Interviewer: The target is a Cupin type-2 domain-containing protein.

Target sequence: MYTLSENCPRKDVCVQNGKGLIHIKDLTDKEGLYGHGRMFAHVTVDPGCSIGYHNHEHETEFYYIIKGEAVFNDDGKEVIVHAGDICATGYGHYHGLENRTEEPVELIALIVME

Starting minibinder: SSEALKQEVKAALLEEYQGVNDIVRDLRMAGELSKEEIKAVQRQKAGEAVQIVIQQVREEYPDLPEEEFQEIVQMLFQEGEEYLDNQSLL

Predicted structure:
Amino acid sequence: MYTLSENCPRKDVCVQNGKGLIHIKDLTDKEGLYGHGRMFAHVTVDPGCSIGYHNHEHETEFYYIIKGEAVFNDDGKEVIVHAGDICATGYGHYHGLENRTEEPVELIALIVME
Amino acid sequence: SSEALKQEVKAALLEEYQGVNDIVRDLRMAGELSKEEIKAVQRQKAGEAVQIVIQQVREEYPDLPEEEFQEIVQMLFQEGEEYLDNQSLL
């Protein structure tokens, strides 16, 4: 089974009360994750936009950066991440991600549920 | 109902949501509320934003037929629920 990129569902939405709209392309639906996750998506964060600072409960979220430079907020500590870097936020921890550059940031988001 | 009016009121709601985002972002950064308490504040503030836009439509379009006004109100409540659902996507 396969899905061509043009047929992947897309949303442009504010996420976790962040800045601007985040571009989300779903790489699978919830059935594709067999109840063990709720997100597997290609995410684009344009200049000046952000995924708002928030926490997770009973789940872990991963951001795998594939393009650009982002500021990742890890429980209040800011770190700069680039292509090839992995961010993981588990139960009870907070994170957010902001693009403070003039080029798009692209990442793969995966949420695994307890 | 007119598609132009629907787009205008959606844009007005999006503008109100910028204020909601600022409030909730500050609450998250303060770290004093639980995830459930944050969701409750989001719902309250998003509902208030919808009411503000509904009132604006009444004031700017006082002669709007009642059926068209109710269509706008229904659309705005649906937009509010979508806004809330989208916050937790990531």

All structures and outcomes here are computed predictions, with no laboratory measurement behind them.

In the first step, is a binder carrying p.Arg28His and p.Ser88Lys stronger or weaker than the starting design, our reference?

Designer: Far weaker, the prediction says. In the reference, binder Arg28 on helix 1 hydrogen-bonds to target Gln16 and Asn17, and the backbone of Ser88, in the binder's tail, bonds to target Arg38. The variant cannot be placed reliably, and neither mutation can be blamed alone.

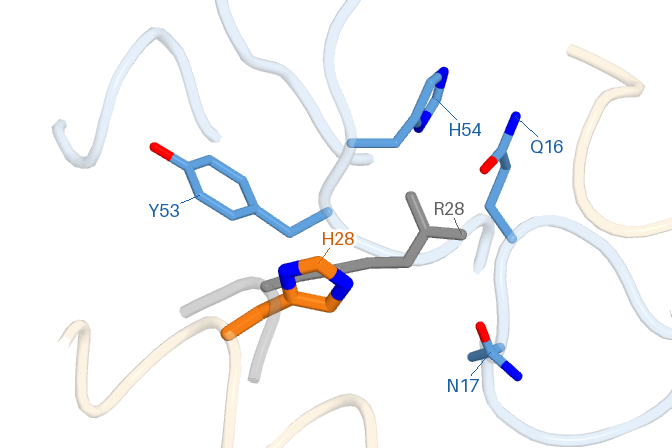
The p.Arg28His site, with the old side chain gray, the new one orange, and target Gln16, Asn17, Tyr53 and His54 blue. Dashes in these pictures mark polar contacts in a single prediction; the discussion ignores those that don't recur across predictions.

Interviewer: Would you expect p.Leu89Tyr to destabilise the complex?

Designer: Yes, it is likely destabilised. Leucine in the binder's tail rests against target Ile24. Tyrosine keeps that contact, reaches target Lys11 and Met39, and hydrogen-bonds to Asp26. These added contacts don't explain the decline.

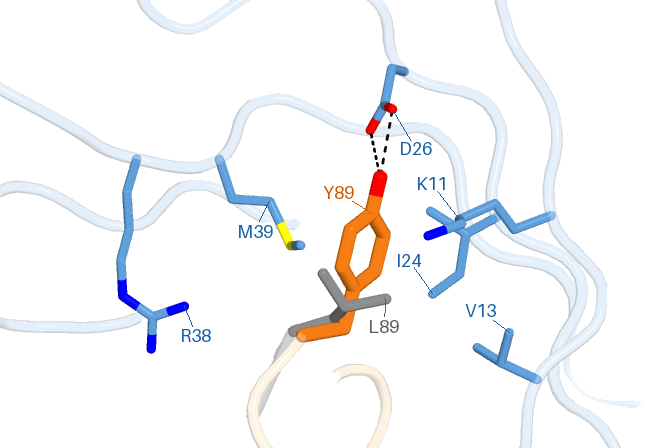
The p.Leu89Tyr site beside target Lys11, Ile24, Asp26 and Met39.

Interviewer: Would p.Asn21Leu make it bind any differently?

Designer: Yes, far more weakly in the prediction, with no dependable binding arrangement. Binder Asn21, on helix 1, lies against target Asn17 and hydrogen-bonds to it. Leucine is similar in size but lacks the amide, so that polar pairing probably matters.

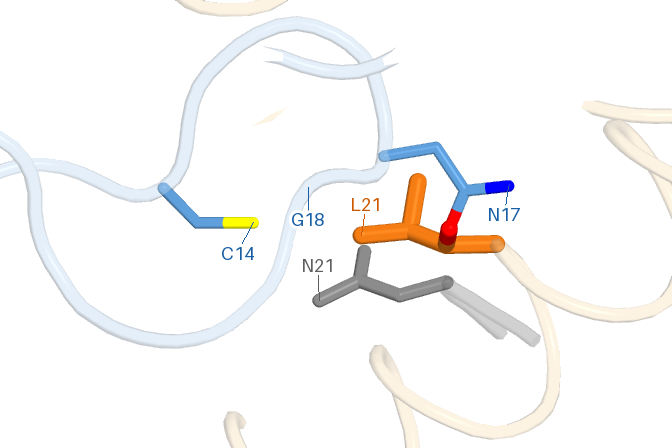
The p.Asn21Leu site with target Cys14, Asn17 and Gly18.

Interviewer: Would p.Arg28Tyr with p.Asn86Phe be preferred over the reference?

Designer: No, the reference is predicted to bind far better. Aromatic rings replace the binder arginine that bonds to target Gln16 and Asn17, and the helix 3 asparagine touching target Val13. The variant's placement is too uncertain to show what either ring does.

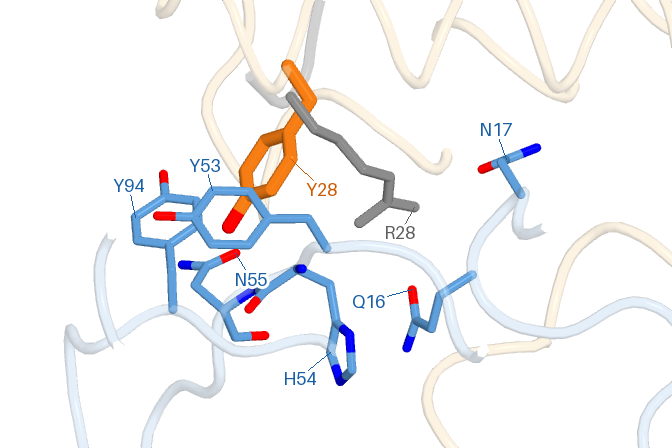
The p.Arg28Tyr site, laid onto the earlier design's pose, with target Gln16, Asn17, Tyr53 and Tyr94.

Interviewer: Is the p.Gln87Phe variant a stronger or weaker binder?

Designer: Much weaker, as modelled. Binder Gln87, on helix 3, hydrogen-bonds to the backbone of target Cys14, Gln16 and Asn17. Phenylalanine's ring cannot do that and may be too bulky beside this loop, though no trustworthy complex emerges to confirm it.

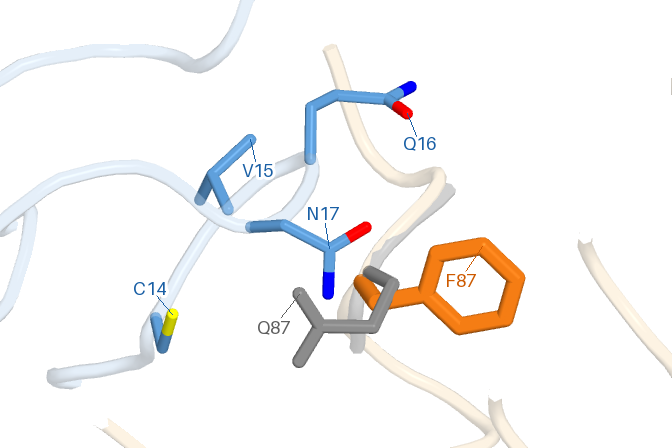
The p.Gln87Phe site beside target Cys14, Val15, Gln16 and Asn17.

Interviewer: Would you expect p.Arg25Gln to destabilise the complex?

Designer: No, it is likely stabilised. On binder helix 1, arginine bonds to the backbone of target Asn17. Glutamine instead bonds to the backbones of target Gln16 and Tyr53 and nestles against Asn17, Gly52 and Tyr53. Binder Asn21 and Arg28 also gain bonds to the target's backbone. The shorter, neutral amide seems well suited to bridging these target loops. This variant becomes the reference.

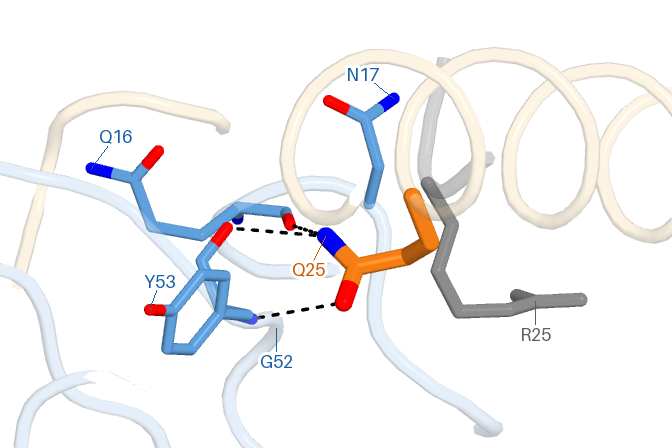
The p.Arg25Gln site with target Gln16, Asn17, Gly52 and Tyr53.

Interviewer: Would p.Arg28His with p.Leu89Glu change the binding?

Designer: Yes, it is predicted to weaken. Binder His28 touches target Tyr53, His54 and Tyr94 but loses arginine's hydrogen bonds. Binder Glu89 gains a salt bridge to target Lys11, yet brings charge against the target's hydrophobic Val15, Ile24 and Met39. Binder Gln87 and Leu90 also lose backbone bonds to target Gln16. Either mutation could be responsible.

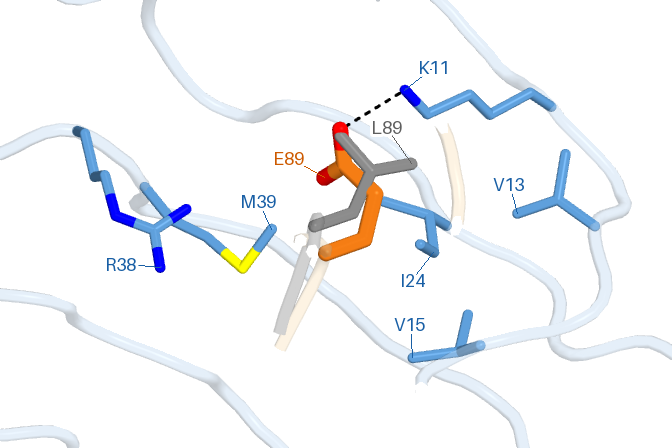
The p.Leu89Glu site among target Lys11, Val15, Ile24 and Met39.

Interviewer: Would p.Asn21His with p.Lys35Tyr be preferred for engaging the target?

Designer: No, the reference is expected to bind far better. Binder His21 still touches target Asn17 but loses the hydrogen bonds to it and to Gly18. On binder helix 2, Tyr35 lies against target Asn55 and Glu57 without lysine's bonds to Asn55. Contact alone seems a poor substitute for hydrogen bonding, though the mutations cannot be separated.

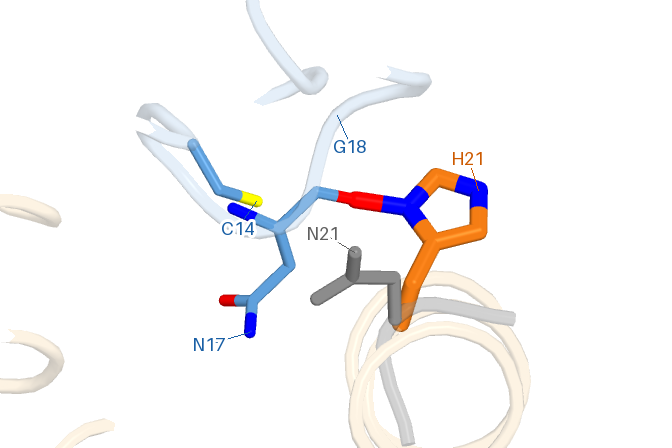
The p.Asn21His site with target Cys14, Asn17 and Gly18.

Interviewer: Does p.Leu90Arg give a stronger or weaker binder?

Designer: A far weaker one, by prediction. Leu90, the binder's last residue, fills a pocket lined by target Val15, Ile24, Met39, Val43 and Ile51. Arginine forms a salt bridge with target Asp26 but loses touch with Met39, Val43 and Ile51, and its backbone no longer bonds to Gln16 and His54. The charge pair apparently cannot repay the lost hydrophobic burial.

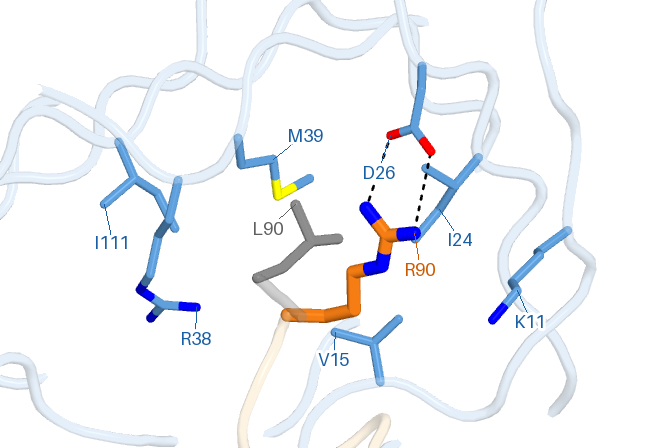
The p.Leu90Arg site with target Val15, Ile24, Asp26 and Met39.

Interviewer: Would you expect p.Lys35Asn to destabilise the complex?

Designer: No, stability likely stays about the same. Binder Lys35 bonds to target Asn55 and touches Glu57, while asparagine hydrogen-bonds to both. One polar arrangement seems to substitute for another, and the reference keeps lysine.

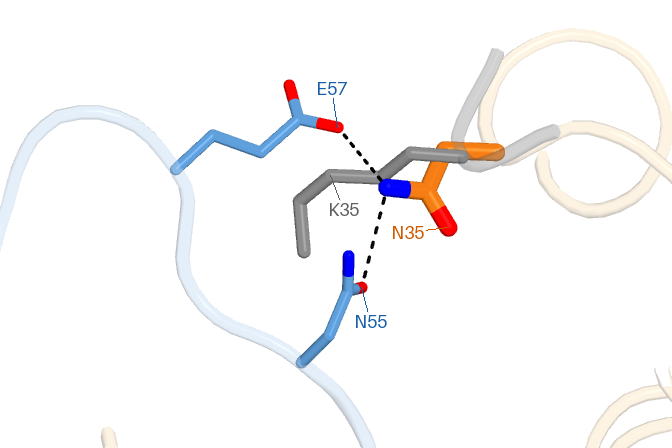
The p.Lys35Asn site beside target Asn55 and Glu57.

Interviewer: Would p.Leu90Glu make it bind any differently?

Designer: Yes, far more weakly, according to the prediction, which finds no convincing fit. Leucine's pocket on the target is hydrophobic, and burying a carboxylate there would probably be costly.

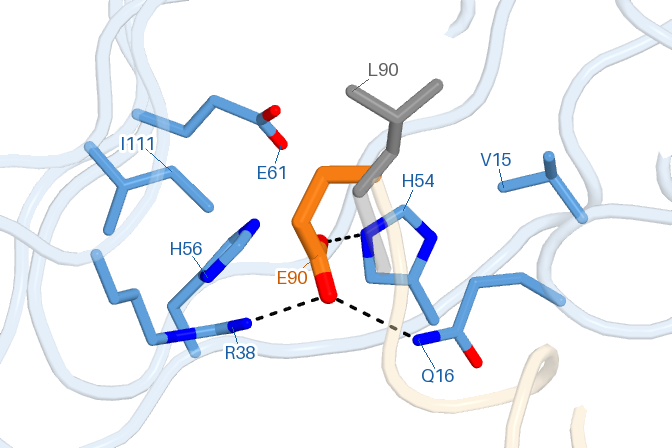
The p.Leu90Glu site with target Val15, Gln16, His54 and Glu61.

Interviewer: Would p.Gln25Met with p.Leu90Gly be preferred over the reference?

Designer: No, computed binding is far better for the reference. Binder Met25 keeps glutamine's packing but not its bonds to target Gln16 and Tyr53. Binder Gly90 bonds through its backbone to target His54, Tyr63 and His95, but has no side chain to fill the pocket. Both losses plausibly contribute.

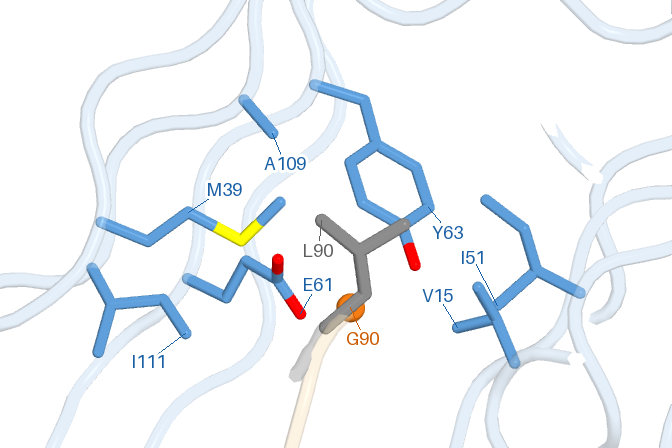
The p.Leu90Gly site among target Val15, Met39, Ile51 and Tyr63.

Interviewer: Is the variant with p.Asn86Ile and p.Leu89Phe stronger or weaker?

Designer: Far weaker, as predicted. Binder Ile86 keeps target Val13 and adds Cys14, while binder Phe89 keeps target Lys11 but trades Ile24 for Val13. Farther away, binder Arg28 and Lys35 lose contacts, so the pair may shift how the binder sits.

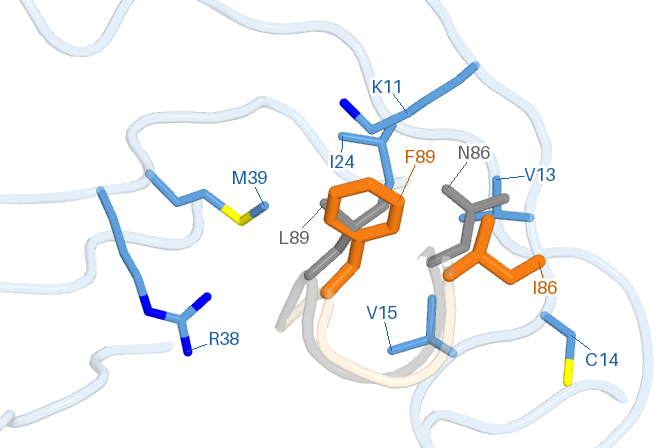
The p.Leu89Phe and p.Asn86Ile sites with target Lys11, Val13, Cys14 and Ile24.

Interviewer: Would you expect p.Gln87Thr to destabilise the complex?

Designer: Yes, it is likely destabilised. Threonine still bonds to the backbone of target Gln16 and Asn17 but loses Cys14, and binder Gln42 loses its bond to target Asn17. The short, branched side chain may cover this loop less well.

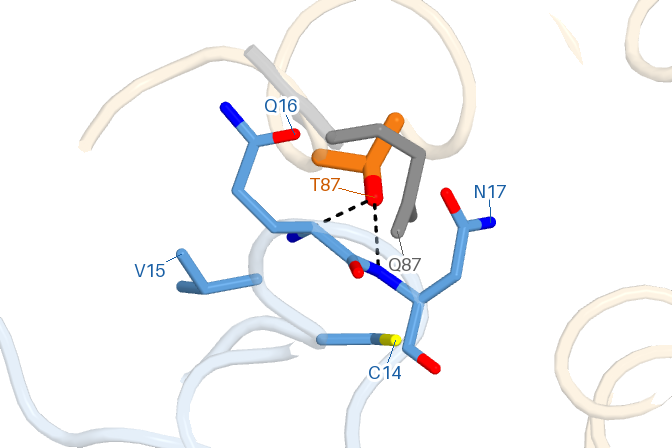
The p.Gln87Thr site beside target Cys14, Val15, Gln16 and Asn17.

Interviewer: Would p.Arg28Thr make it bind any differently?

Designer: Yes, more strongly in the prediction. Threonine gives up arginine's hydrogen bonds to target Gln16, Asn17 and Tyr53 and simply rests against Tyr53. Meanwhile, binder Leu14 meets target Leu21, and binder Gln18 bonds to the backbone of target Gly20. A compact residue may let helix 1 settle better along the target. This is now the reference.

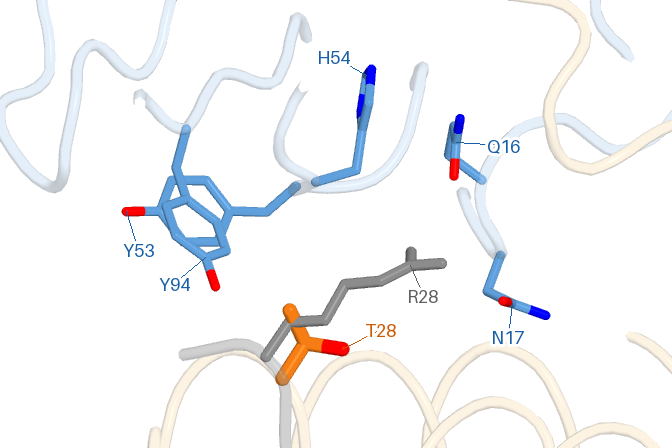
The p.Arg28Thr site with target Gln16, Asn17, Tyr53 and His54.

Interviewer: Would p.Gln18His with p.Gln25Met be preferred over it?

Designer: No, the reference is modelled to bind far better. Binder His18, on helix 1, loses the bond to target Gly20 and finds no lasting partner. Binder Met25 touches target Gly52 and Tyr53 but lacks glutamine's bonds to the target's backbone. Methionine again arrives with another mutation, so its own cost is uncertain.

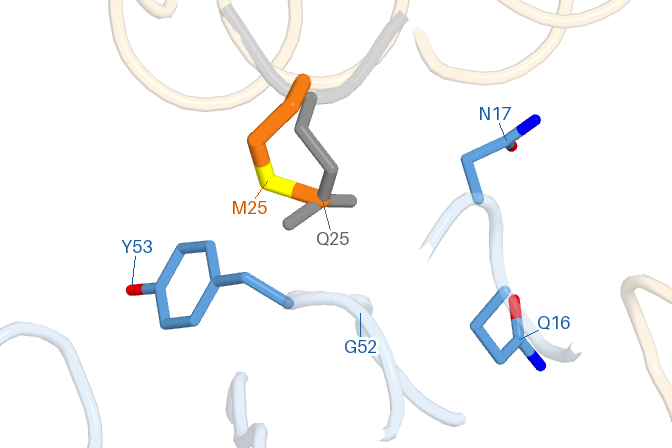
The p.Gln25Met site with target Gln16, Asn17, Gly52 and Tyr53.

Interviewer: Do p.Asn21Tyr and p.Gln25Phe together give a stronger or weaker binder?

Designer: A far weaker one is predicted, with no settled position on the target. The binder's amides bond to target Gln16, Asn17, Gly18 and Tyr53. Large rings probably disrupt that network and crowd the loops, though their separate effects are unknown.

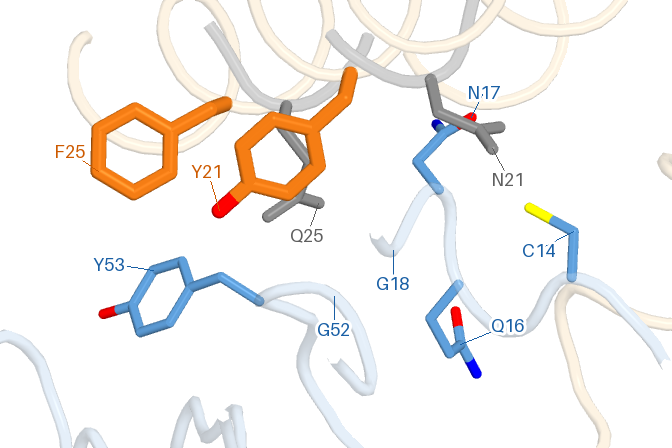
The p.Asn21Tyr and p.Gln25Phe sites with target Gln16, Asn17, Gly18 and Tyr53.

Interviewer: Would you expect p.Leu14Trp with p.Met29Lys to destabilise the complex?

Designer: No, it is likely stabilised. Both sit on binder helix 1. Where leucine touches only target Leu21, tryptophan spreads across Cys14, Gly20 and Leu21. Lysine lies against target Tyr53, as methionine does. Binder Thr28 also reaches target Tyr94, although binder Gln18 loses its bond to target Gly20. The broad ring is a plausible cause, but neither mutation appears alone. Both enter the reference.

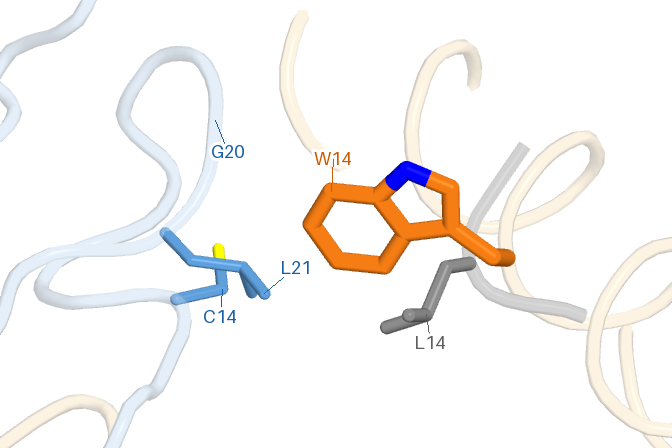
The p.Leu14Trp site beside target Cys14, Gly20 and Leu21.

Interviewer: Would p.Lys35Ser with p.Gln87Leu change the binding?

Designer: No, predicted binding is essentially the same. Binder Ser35 still bonds to target Asn55. Binder Leu87 loses glutamine's side-chain bonds but keeps its backbone bonds to target Gln16 and lies against Gln16 and Asn17. That packing may compensate, although serine could mask a cost. The reference stays as it is.

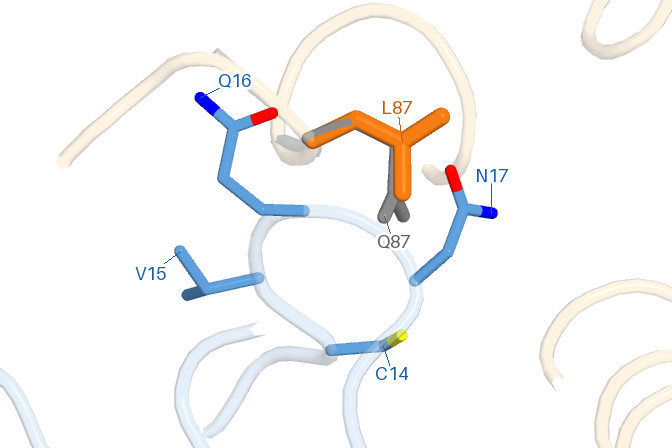
The p.Gln87Leu site with target Cys14, Val15, Gln16 and Asn17.

Interviewer: Which design is best overall?

Designer: The one carrying p.Leu14Trp, p.Arg25Gln, p.Arg28Thr and p.Met29Lys. It is predicted to bind far better than the start, with a confidently modelled interface.

Final sequence: SSEALKQEVKAALWEEYQGVNDIVQDLTKAGELSKEEIKAVQRQKAGEAVQIVIQQVREEYPDLPEEEFQEIVQMLFQEGEEYLDNQSLL

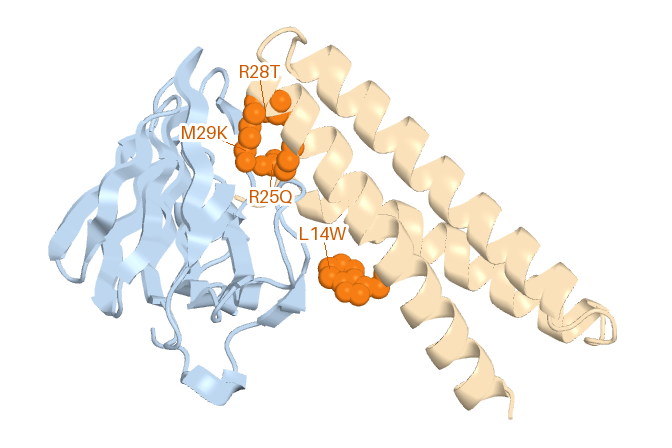
The whole final complex, with the target pale blue, the binder pale orange, and side chains that differ from the start as orange spheres.

Interviewer: What does this target want from a binder?

Designer: The predictions favor a hydrophobic anchor in the tail and well-placed amides along the target loop around Asn17. Binder Leu90 fills the pocket, and leucine also fares best at 89. Binder Asn21 and Gln25 hydrogen-bond to that loop, supported by Gln42, Tyr83 and Gln87. On helix 1, the predictions prefer compact threonine at 28, against target Tyr53, and the pairing of binder Trp14 with Lys29. Binder position 35 accepts different polar side chains that bond to target Asn55, and 87 accepts leucine, at least alongside Ser35.

They disfavor charge at binder position 90, leucine at 21, phenylalanine or threonine at 87, and tyrosine at 89. Glycine at 90, rings at 21, 25 or 28, and methionine at 25 also look unfavorable, though only in paired mutations. Extra hydrogen bonds or salt bridges do not reliably help, and the predictions favor side chains whose size and polarity suit their site.